# Nanobody variants against the exodeoxyribonuclease V alpha subunit

The target is the exodeoxyribonuclease V alpha subunit from Pseudomonadota, possibly a single domain of it.

Target sequence: MKTSSNLPHNTDHPQEKLQGSVERVTFHSESSGFCVLRVKVKGQRELITVIGSAASATAGEYIDCLGFWVNDRQHGQQFKTVSIKIVPPTTAKAV

Starting nanobody, numbered sequentially along the chain: QVQLQESGGGLVQPGGSLRLSCAASGTSLGLYALGWYRQAPGKERELVASIDINGITDYAESVEGRFTISRDNVKNTLYLQMNSLKPEDTAMYYCRDYVYDSWGQGTQVTVSS

The two are predicted to dock like this:
Amino acid sequence: MKTSSNLPHNTDHPQEKLQGSVERVTFHSESSGFCVLRVKVKGQRELITVIGSAASATAGEYIDCLGFWVNDRQHGQQFKTVSIKIVPPTTAKAV
Amino acid sequence: QVQLQESGGGLVQPGGSLRLSCAASGTSLGLYALGWYRQAPGKERELVASIDINGITDYAESVEGRFTISRDNVKNTLYLQMNSLKPEDTAMYYCRDYVYDSWGQGTQVTVSS
């Protein structure tokens, strides 16, 4: 079963992809899966706030998300997810 | 940015009740996960209760069965109903929005026997 986001989202925007490593789990509800993550994304100067739903959330994991960017004038960009997929680490790519 | 303001604290006798409110303003992103925290003198701030946008709640063991968290998404207001209050519930109570990592200034609850 796919991990799904319980967050409301605006379907007028095309879905985008975001990949990165979880630097910190700011919030995770084990009962609902709702989570707020700080994610290191290649090409981004600052950590990205990722909002979504996942059965588990652990710092150090690499994630692949579908969703869309949301801008807040005072707090910057956030990524609201439709799905969060934990990408298992592999040594085949010489991380 | 999200601005949070708590109210409803006060002095109450053991066994009494209080209802805390936290008014949220300044965001179009909604309130996806909210929580109440408390901090007693000389102690670390601790989570009391949390609620997500779907109404799923979690409680600290010390308050379960006595406290009820709820929200009004139309008014962007978070509530904490506190029943059967005990002296150990004495603390400054704060609300938090996890999306913006924003905190209110707190409201004092004092339970005095």
């Amino acid at each position: 079963m796919k991990t799904s986001s319980n967050l409301p989202h605006n379907t007028d925007h095309p879905q985008e992809k975001l990949q990165g490593s979880v630097e910190r789990v700011t919030f995770h509800s084990e009962s609902s899966g709702f989570c707020v993550l700080r994610v290191k994304v290649k090409g981004q100067r600052e950590l990205i706030t990722v909002i979504g739903s996942a059965a588990s959330a652990t710092a150090g994991e690499y994630i692949d998300c579908l969703g869309f960017w949301v801008n807040d004038r005072q707090h910057g960009q956030q990524f609201k997810t439709v799905s969060i997929k934990i990408v298992p680490p592999t040594t085949a790519k010489a991380v | 940015q999200v601005q949070l303001q708590e109210s409803g604290g006060g002095l109450v006798q053991p066994g009494g009740s209080l209802r805390l409110s936290c008014a949220a303003s300044g965001t179009s992103l909604g309130l996806y996960a909210l929580g109440w925290y408390r901090q007693a003198p000389g102690k670390e701030r601790e989570l009391v209760a949390s609620i997500d946008i779907n109404g799923i709640t979690d409680y600290a063991e010390s308050v379960e069965g006595r406290f009820t968290i709820s929200r009004d998404n139309v008014k962007n207001t978070l509530y904490l109903q506190m029943n059967s209050l005990k002296p150990e519930d004495t603390a400054m109570y704060y609300c938090r929005d996890y999306v913006y990592d924003s905190w209110g200034q707190g409201t004092q609850v004092t339970v005095s026997s």

All structures and outcomes here are computed rather than measured, so every statement about binding is a prediction from a modeled interface.

## CDR1 and CDR3

With the starting nanobody as the reference, what does Y32V/A33V in CDR1 do?

Result: The variant ranks worse. In the reference, the binder's Tyr32 rests against target Phe34, and Ala33 against target Phe27 and Phe34. With both replaced, the model cannot place the nanobody reliably. Removing a ring at 32 or crowding a branched side chain into 33 could be responsible.

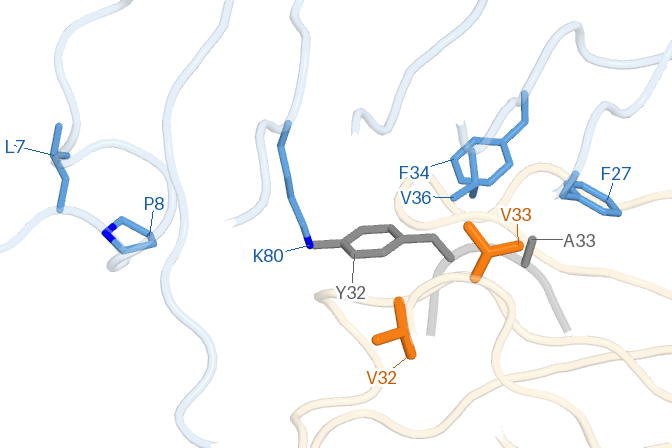
Y32V/A33V near target Phe27, Phe34 and Val36, with old side chains in gray, new ones in orange and target residues in blue. These views use one predicted model apiece and draw its polar contacts as dashes; a bond that most other predictions lack is treated as absent in the text.

How does L31D/Y32D in CDR1 fare together with V99I in CDR3?

Result: It is more likely to bind, by the model, and becomes the reference. Asp31 grazes target Lys80, whereas Leu31 has no lasting contact. Asp32 gives up the tyrosine's contact with target Phe34, and Ala33 loses target Phe27. Ile99 lies against target Ile51 as valine does, with an extra carbon that may improve the fit. No mutation can be credited alone, but Tyr32 appears dispensable.

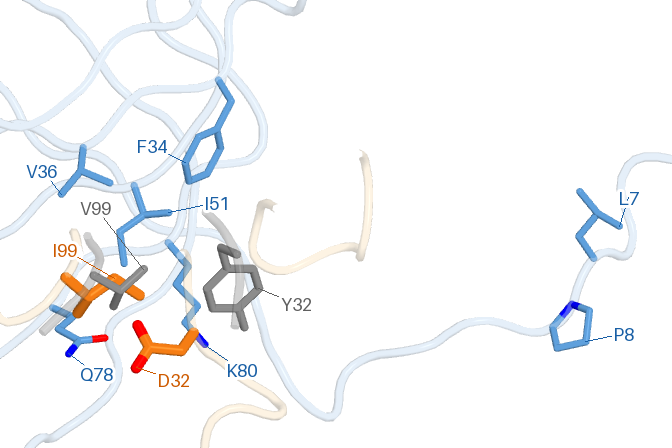
Y32D and V99I with target Phe34, Val36, Ile51 and Lys80.

## CDR2 and the neighboring loops

What happens when I56V shortens a CDR2 side chain?

Result: The ranking is about the same, so the reference stays. Val56 meets target Ser32, while Ile56 has no consistent partner in this reference. Elsewhere, the binder loses Asp58's hydrogen bond to target Ser29 and Asp101's salt bridge with target Arg24. These changes may offset each other or simply matter little.

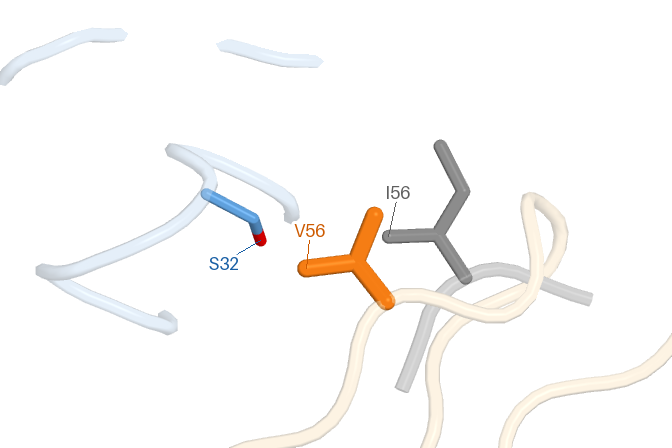
I56V beside target Ser32.

What is the effect of I53P in CDR2?

Result: This variant ranks better and is carried forward. Ile53 only brushes target Phe34, but Pro53 sits against it, and the binder's Ala33 regains target Phe27. Proline offers a compact nonpolar ring that suits an aromatic face, and it restricts the backbone. Either property could help seat the loop.

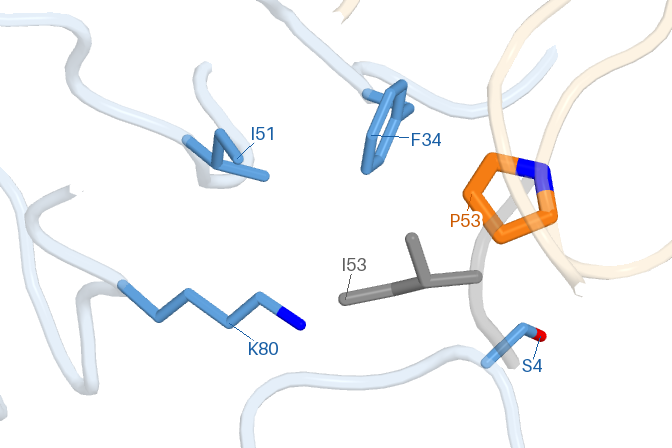
I53P with target Phe34, Ile51 and Lys80.

How does the design respond to D52L, next door in CDR2?

Result: By the model it is far less likely to bind, and the reference stands. The binder's Asp52 hydrogen-bonds to target Ser32 while lying against target Phe34. With leucine, no dependable binding arrangement emerges. Leucine is similar in shape but cannot accept a side-chain hydrogen bond, suggesting that this spot needs a polar partner for the serine.

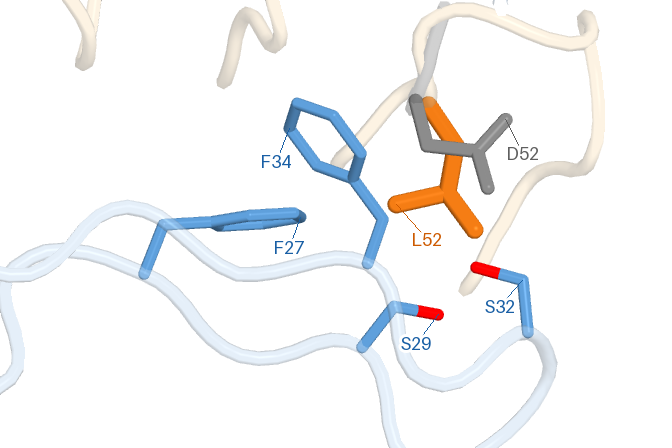
D52L, overlaid on the earlier design's pose, with target Phe27, Ser29, Ser32 and Phe34.

What follows from removing a CDR2 side chain with N54G?

Result: The variant ranks level with the reference and is not kept. Neither Asn54 nor Gly54 stays in contact with the target, so the asparagine seems to contribute little.

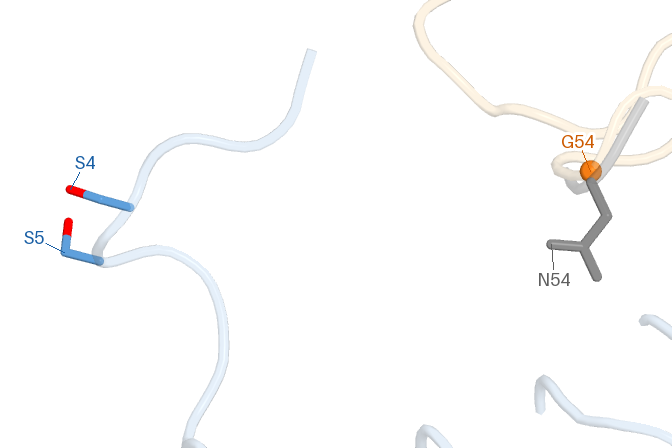
N54G with target Ser4 and Ser5.

Where does T27H/P53V/I99V, which alters every CDR, rank?

Result: It ranks far worse, leaving the reference unchanged. Before the mutations, the binder's Thr27 skims target Gln74, Pro53 meets target Phe34, and Ile99 meets target Ile51. Afterward the nanobody's position is uncertain. Losing proline's constraint is a plausible cause, but the starting design docks with Ile53 and Val99, so His27 or the combination may matter too.

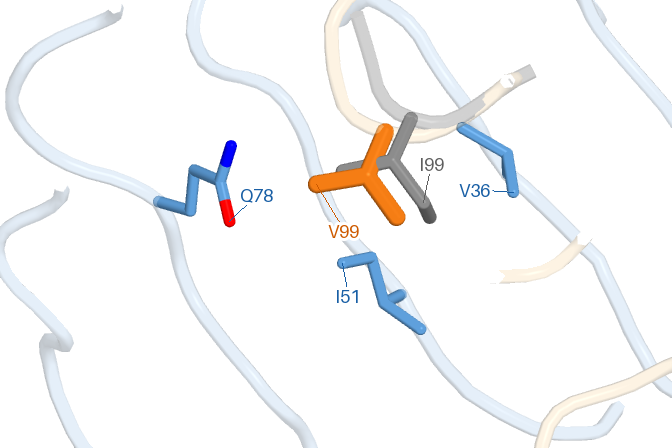
The I99V mutation with target Val36, Ile51 and Gln78.

What does P53L/I99Q, in CDR2 and CDR3, do?

Result: The model makes binding far less likely, and both mutations are dropped. The nanobody shifts, and Leu53 lies against target Ile51 instead of proline's partner, Phe34. Gln99 keeps target Ile51 and adds a backbone hydrogen bond to target Gln78. Meanwhile, Ala33 loses target Phe27, and both Asp52's hydrogen bond and Ile56's contact with target Ser32 disappear. The new contacts apparently cannot replace the old arrangement, though either mutation could drive the shift.

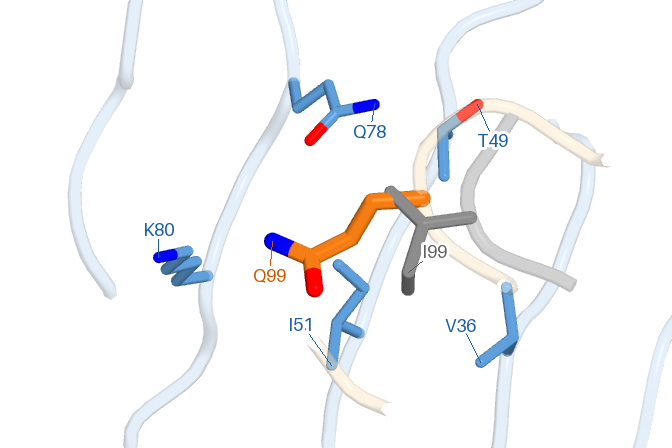
The I99Q mutation with target Val36, Ile51 and Gln78.

How does L29I/N54Y, in CDR1 and CDR2, compare?

Result: It ranks better and takes over as the reference. Position 29 has no persistent target contact with either side chain. Tyr54, unlike asparagine, reaches target Phe34, where aromatic rings can bury surface against each other. The improvement comes even though Ile56 loses target Ser32 and Asp58 loses its hydrogen bonds to target Ser29 and Ser31. Tyr54 is the likelier contributor, but this pair does not isolate it.

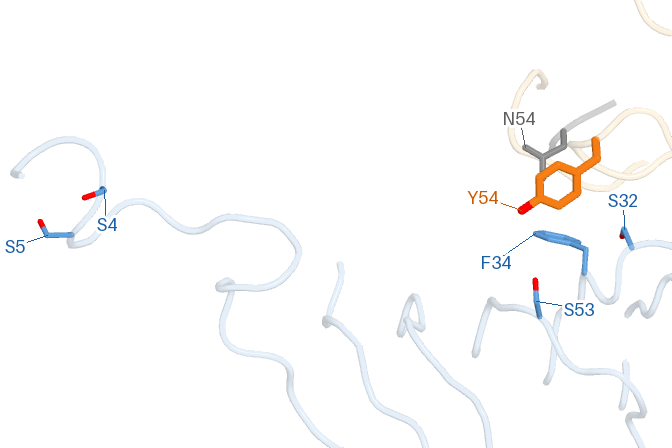
The N54Y mutation with target Ser32, Phe34 and Ser53.

## The target's phenylalanines and their surroundings

What comes of enlarging side chains in CDR1 and CDR2 with A33Y/S50L?

Result: The variant is far less likely to bind, by the model, so the reference holds. The binder's Ala33 nestles against target Phe27 and Phe34, while Ser50 just reaches Phe27. The larger pair yields no trustworthy placement. Crowding against the rings is a reasonable inference, consistent with Y32V/A33V, although neither variant tests position 33 alone.

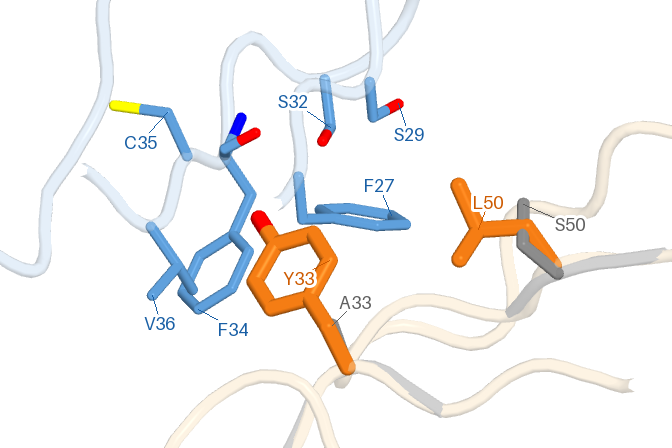
A33Y/S50L, superimposed on the earlier design's pose, with target Phe27, Phe34 and Val36.

What happens when Y54N restores the original CDR2 residue while Ile29 remains?

Result: The design ranks worse, and Tyr54 is retained. Asn54 loses the contact with target Phe34. Ile56 picks up target Ser31 and Ser32, and Asp58 recovers its hydrogen bond to target Ser29, but these do not compensate. This single reversal isolates a benefit from tyrosine, probably its ring's contact with Phe34, which neither asparagine nor glycine supplies.

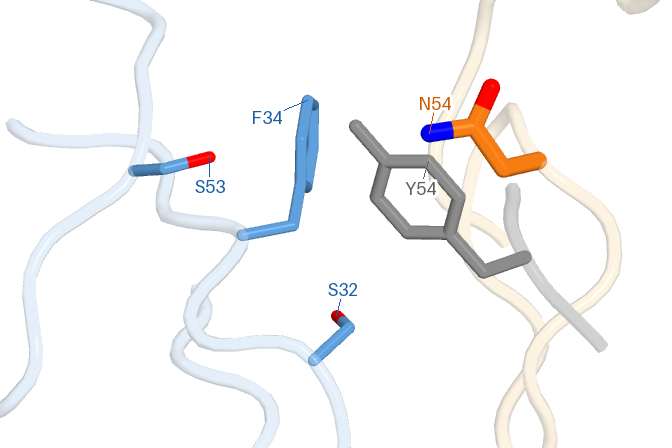
Y54N with target Ser32, Phe34 and Ser53.

How does A33Y/Y98T/Y100R, spanning CDR1 and CDR3, perform?

Result: It ranks far worse and is set aside. In the reference, the binder's Ala33 touches target Phe27 and Phe34, Tyr98 covers target Thr26 and Phe27, and Tyr100 leans on target His75. The variant has no well-defined docking position. Tyr33 may again cause crowding, while threonine and arginine remove aromatic surface. Because A33Y also appears in another poorly ranked variant, the cost of replacing the CDR3 tyrosines remains unclear.

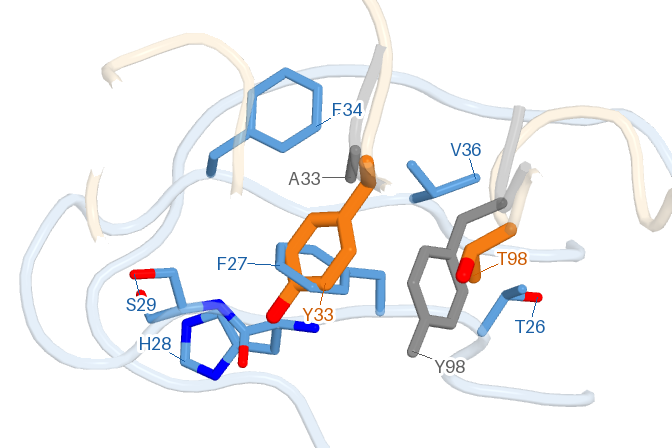
A33Y and Y98T, laid over the earlier design's pose, with target Thr26, Phe27 and Phe34.

## Across the binding loops

What does D101G do at the end of CDR3?

Result: By the model, this variant is more likely to bind, and it becomes the reference. Asp101 has only glancing contact with target Thr26 and Arg38, and Gly101 only with Arg38. The gains lie elsewhere: Tyr98 forms a backbone hydrogen bond to target Arg38, Tyr100 reaches target Gln78, and Ile56 meets target Ser31. Glycine's small size and flexibility may let CDR3 settle closer to the target's strands.

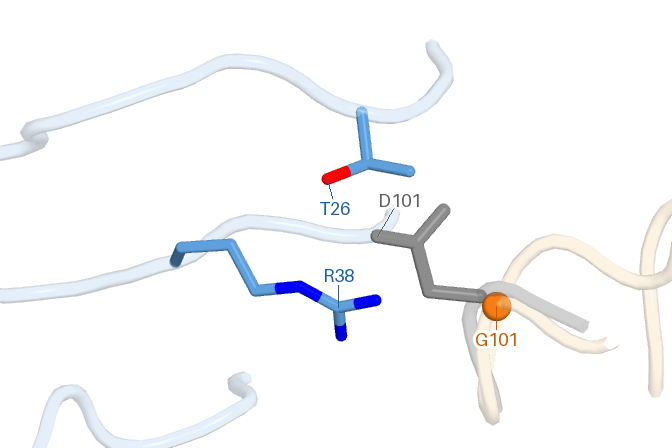
D101G with target Thr26 and Arg38.

What is the outcome of D52Y/Y54H/Y100D in CDR2 and CDR3?

Result: It ranks far worse, and the reference is unchanged. The binder's Asp52 hydrogen-bonds to target Ser29 and Ser32 and fits against Phe27, Ser29 and Phe34. Tyr54 contacts target Ser32 and Phe34, and Tyr100 contacts target His75 and Gln78. With these replaced, the model finds no convincing complex. D52L makes the loss of aspartate a strong suspect, but His54 and Asp100 may share the blame.

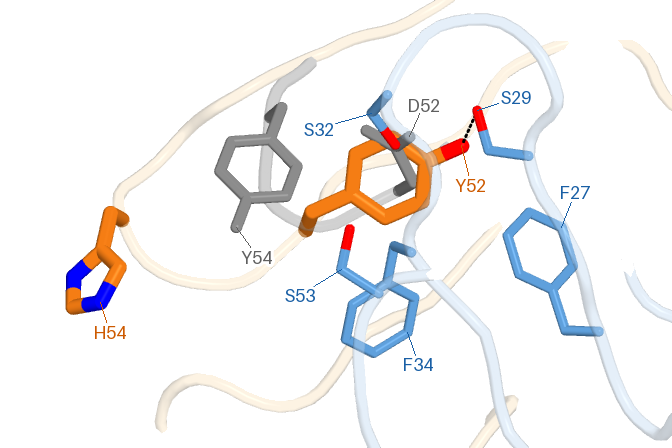
D52Y and Y54H with target Phe27, Ser29, Ser32 and Phe34.

Does adding a charge to CDR1 with G30R change the ranking?

Result: The variant is about as likely to bind as the reference, by the model, and is not adopted. Neither Gly30 nor Arg30 engages the target steadily, so the charge seems to find no partner.

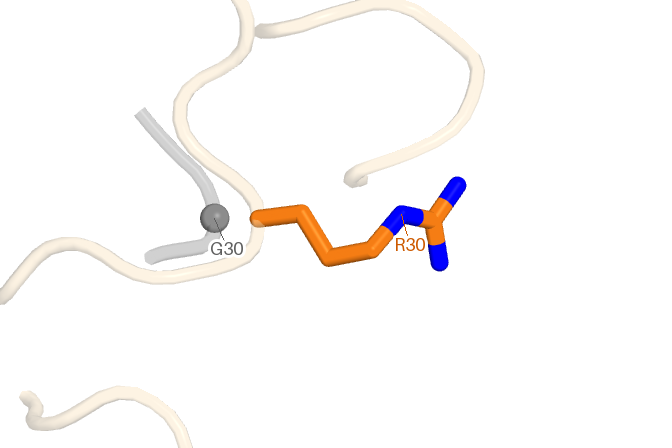
G30R, with no target residue near enough to be drawn.

How does G26L, also in CDR1, fare?

Result: Its rank is essentially unchanged, so the reference stays. Gly26 lightly touches target His75, while Leu26 makes no sustained contact. The added nonpolar surface apparently goes unused.

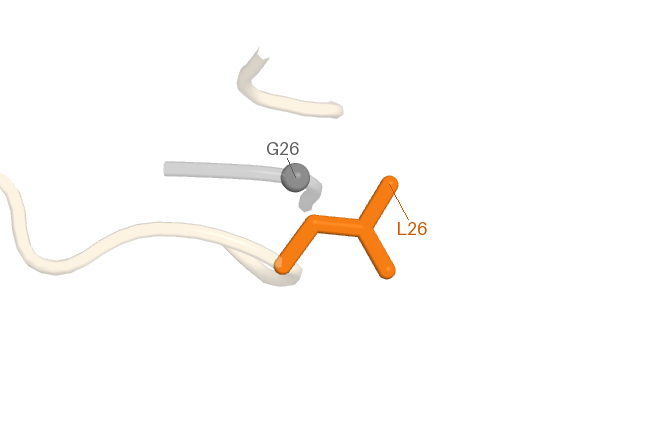
G26L, with no target residue close enough to show.

## The interface as a whole

The best design overall is the reference established by D101G, carrying L29I/L31D/Y32D/I53P/N54Y/V99I/D101G. It ranks far better than the starting nanobody, and its predicted interface is confident.

Final sequence: QVQLQESGGGLVQPGGSLRLSCAASGTSIGDDALGWYRQAPGKERELVASIDPYGITDYAESVEGRFTISRDNVKNTLYLQMNSLKPEDTAMYYCRDYIYGSWGQGTQVTVSS

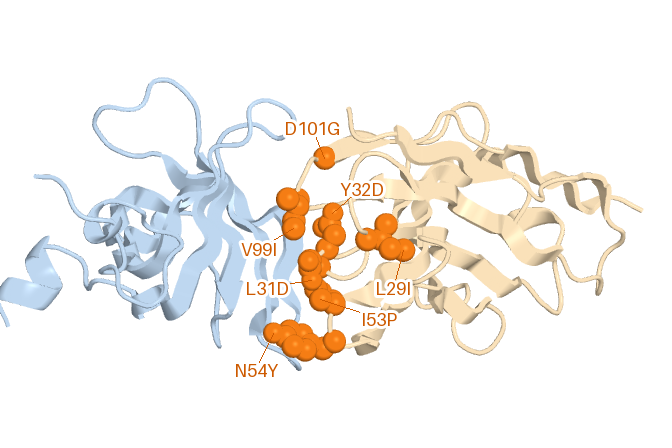
The whole final complex, with the target in pale blue, the binder in pale orange and side chains that differ from the start as orange spheres.

The predictions favor a binder that fits closely around target Phe27 and Phe34, with a small Ala33, a compact Pro53 and an aromatic Tyr54. Beside these, they favor a short hydrogen-bond acceptor, Asp52, for target Ser29 and Ser32. Single mutations support the choices at 52, 53 and 54, while the case for Ala33 rests on combinations.

In CDR3, the favored design places Tyr98 against target Thr26 and Phe27, nonpolar Ile99 against target Val36 and Ile51, and Tyr100 against target His75 and Gln78. The backbone at 98 and 99 hydrogen-bonds to target Arg38, an arrangement Gly101 may assist. The side chains at 98 to 100 are never tested alone, so these preferences are less certain.

The substitutions tried alone at binder positions 26, 30 and 56 make little difference. The predictions argue against adding bulk at 33, replacing Asp52 with a nonpolar or bulky residue, or giving up the rings at 53 and 54, even when new contacts appear elsewhere.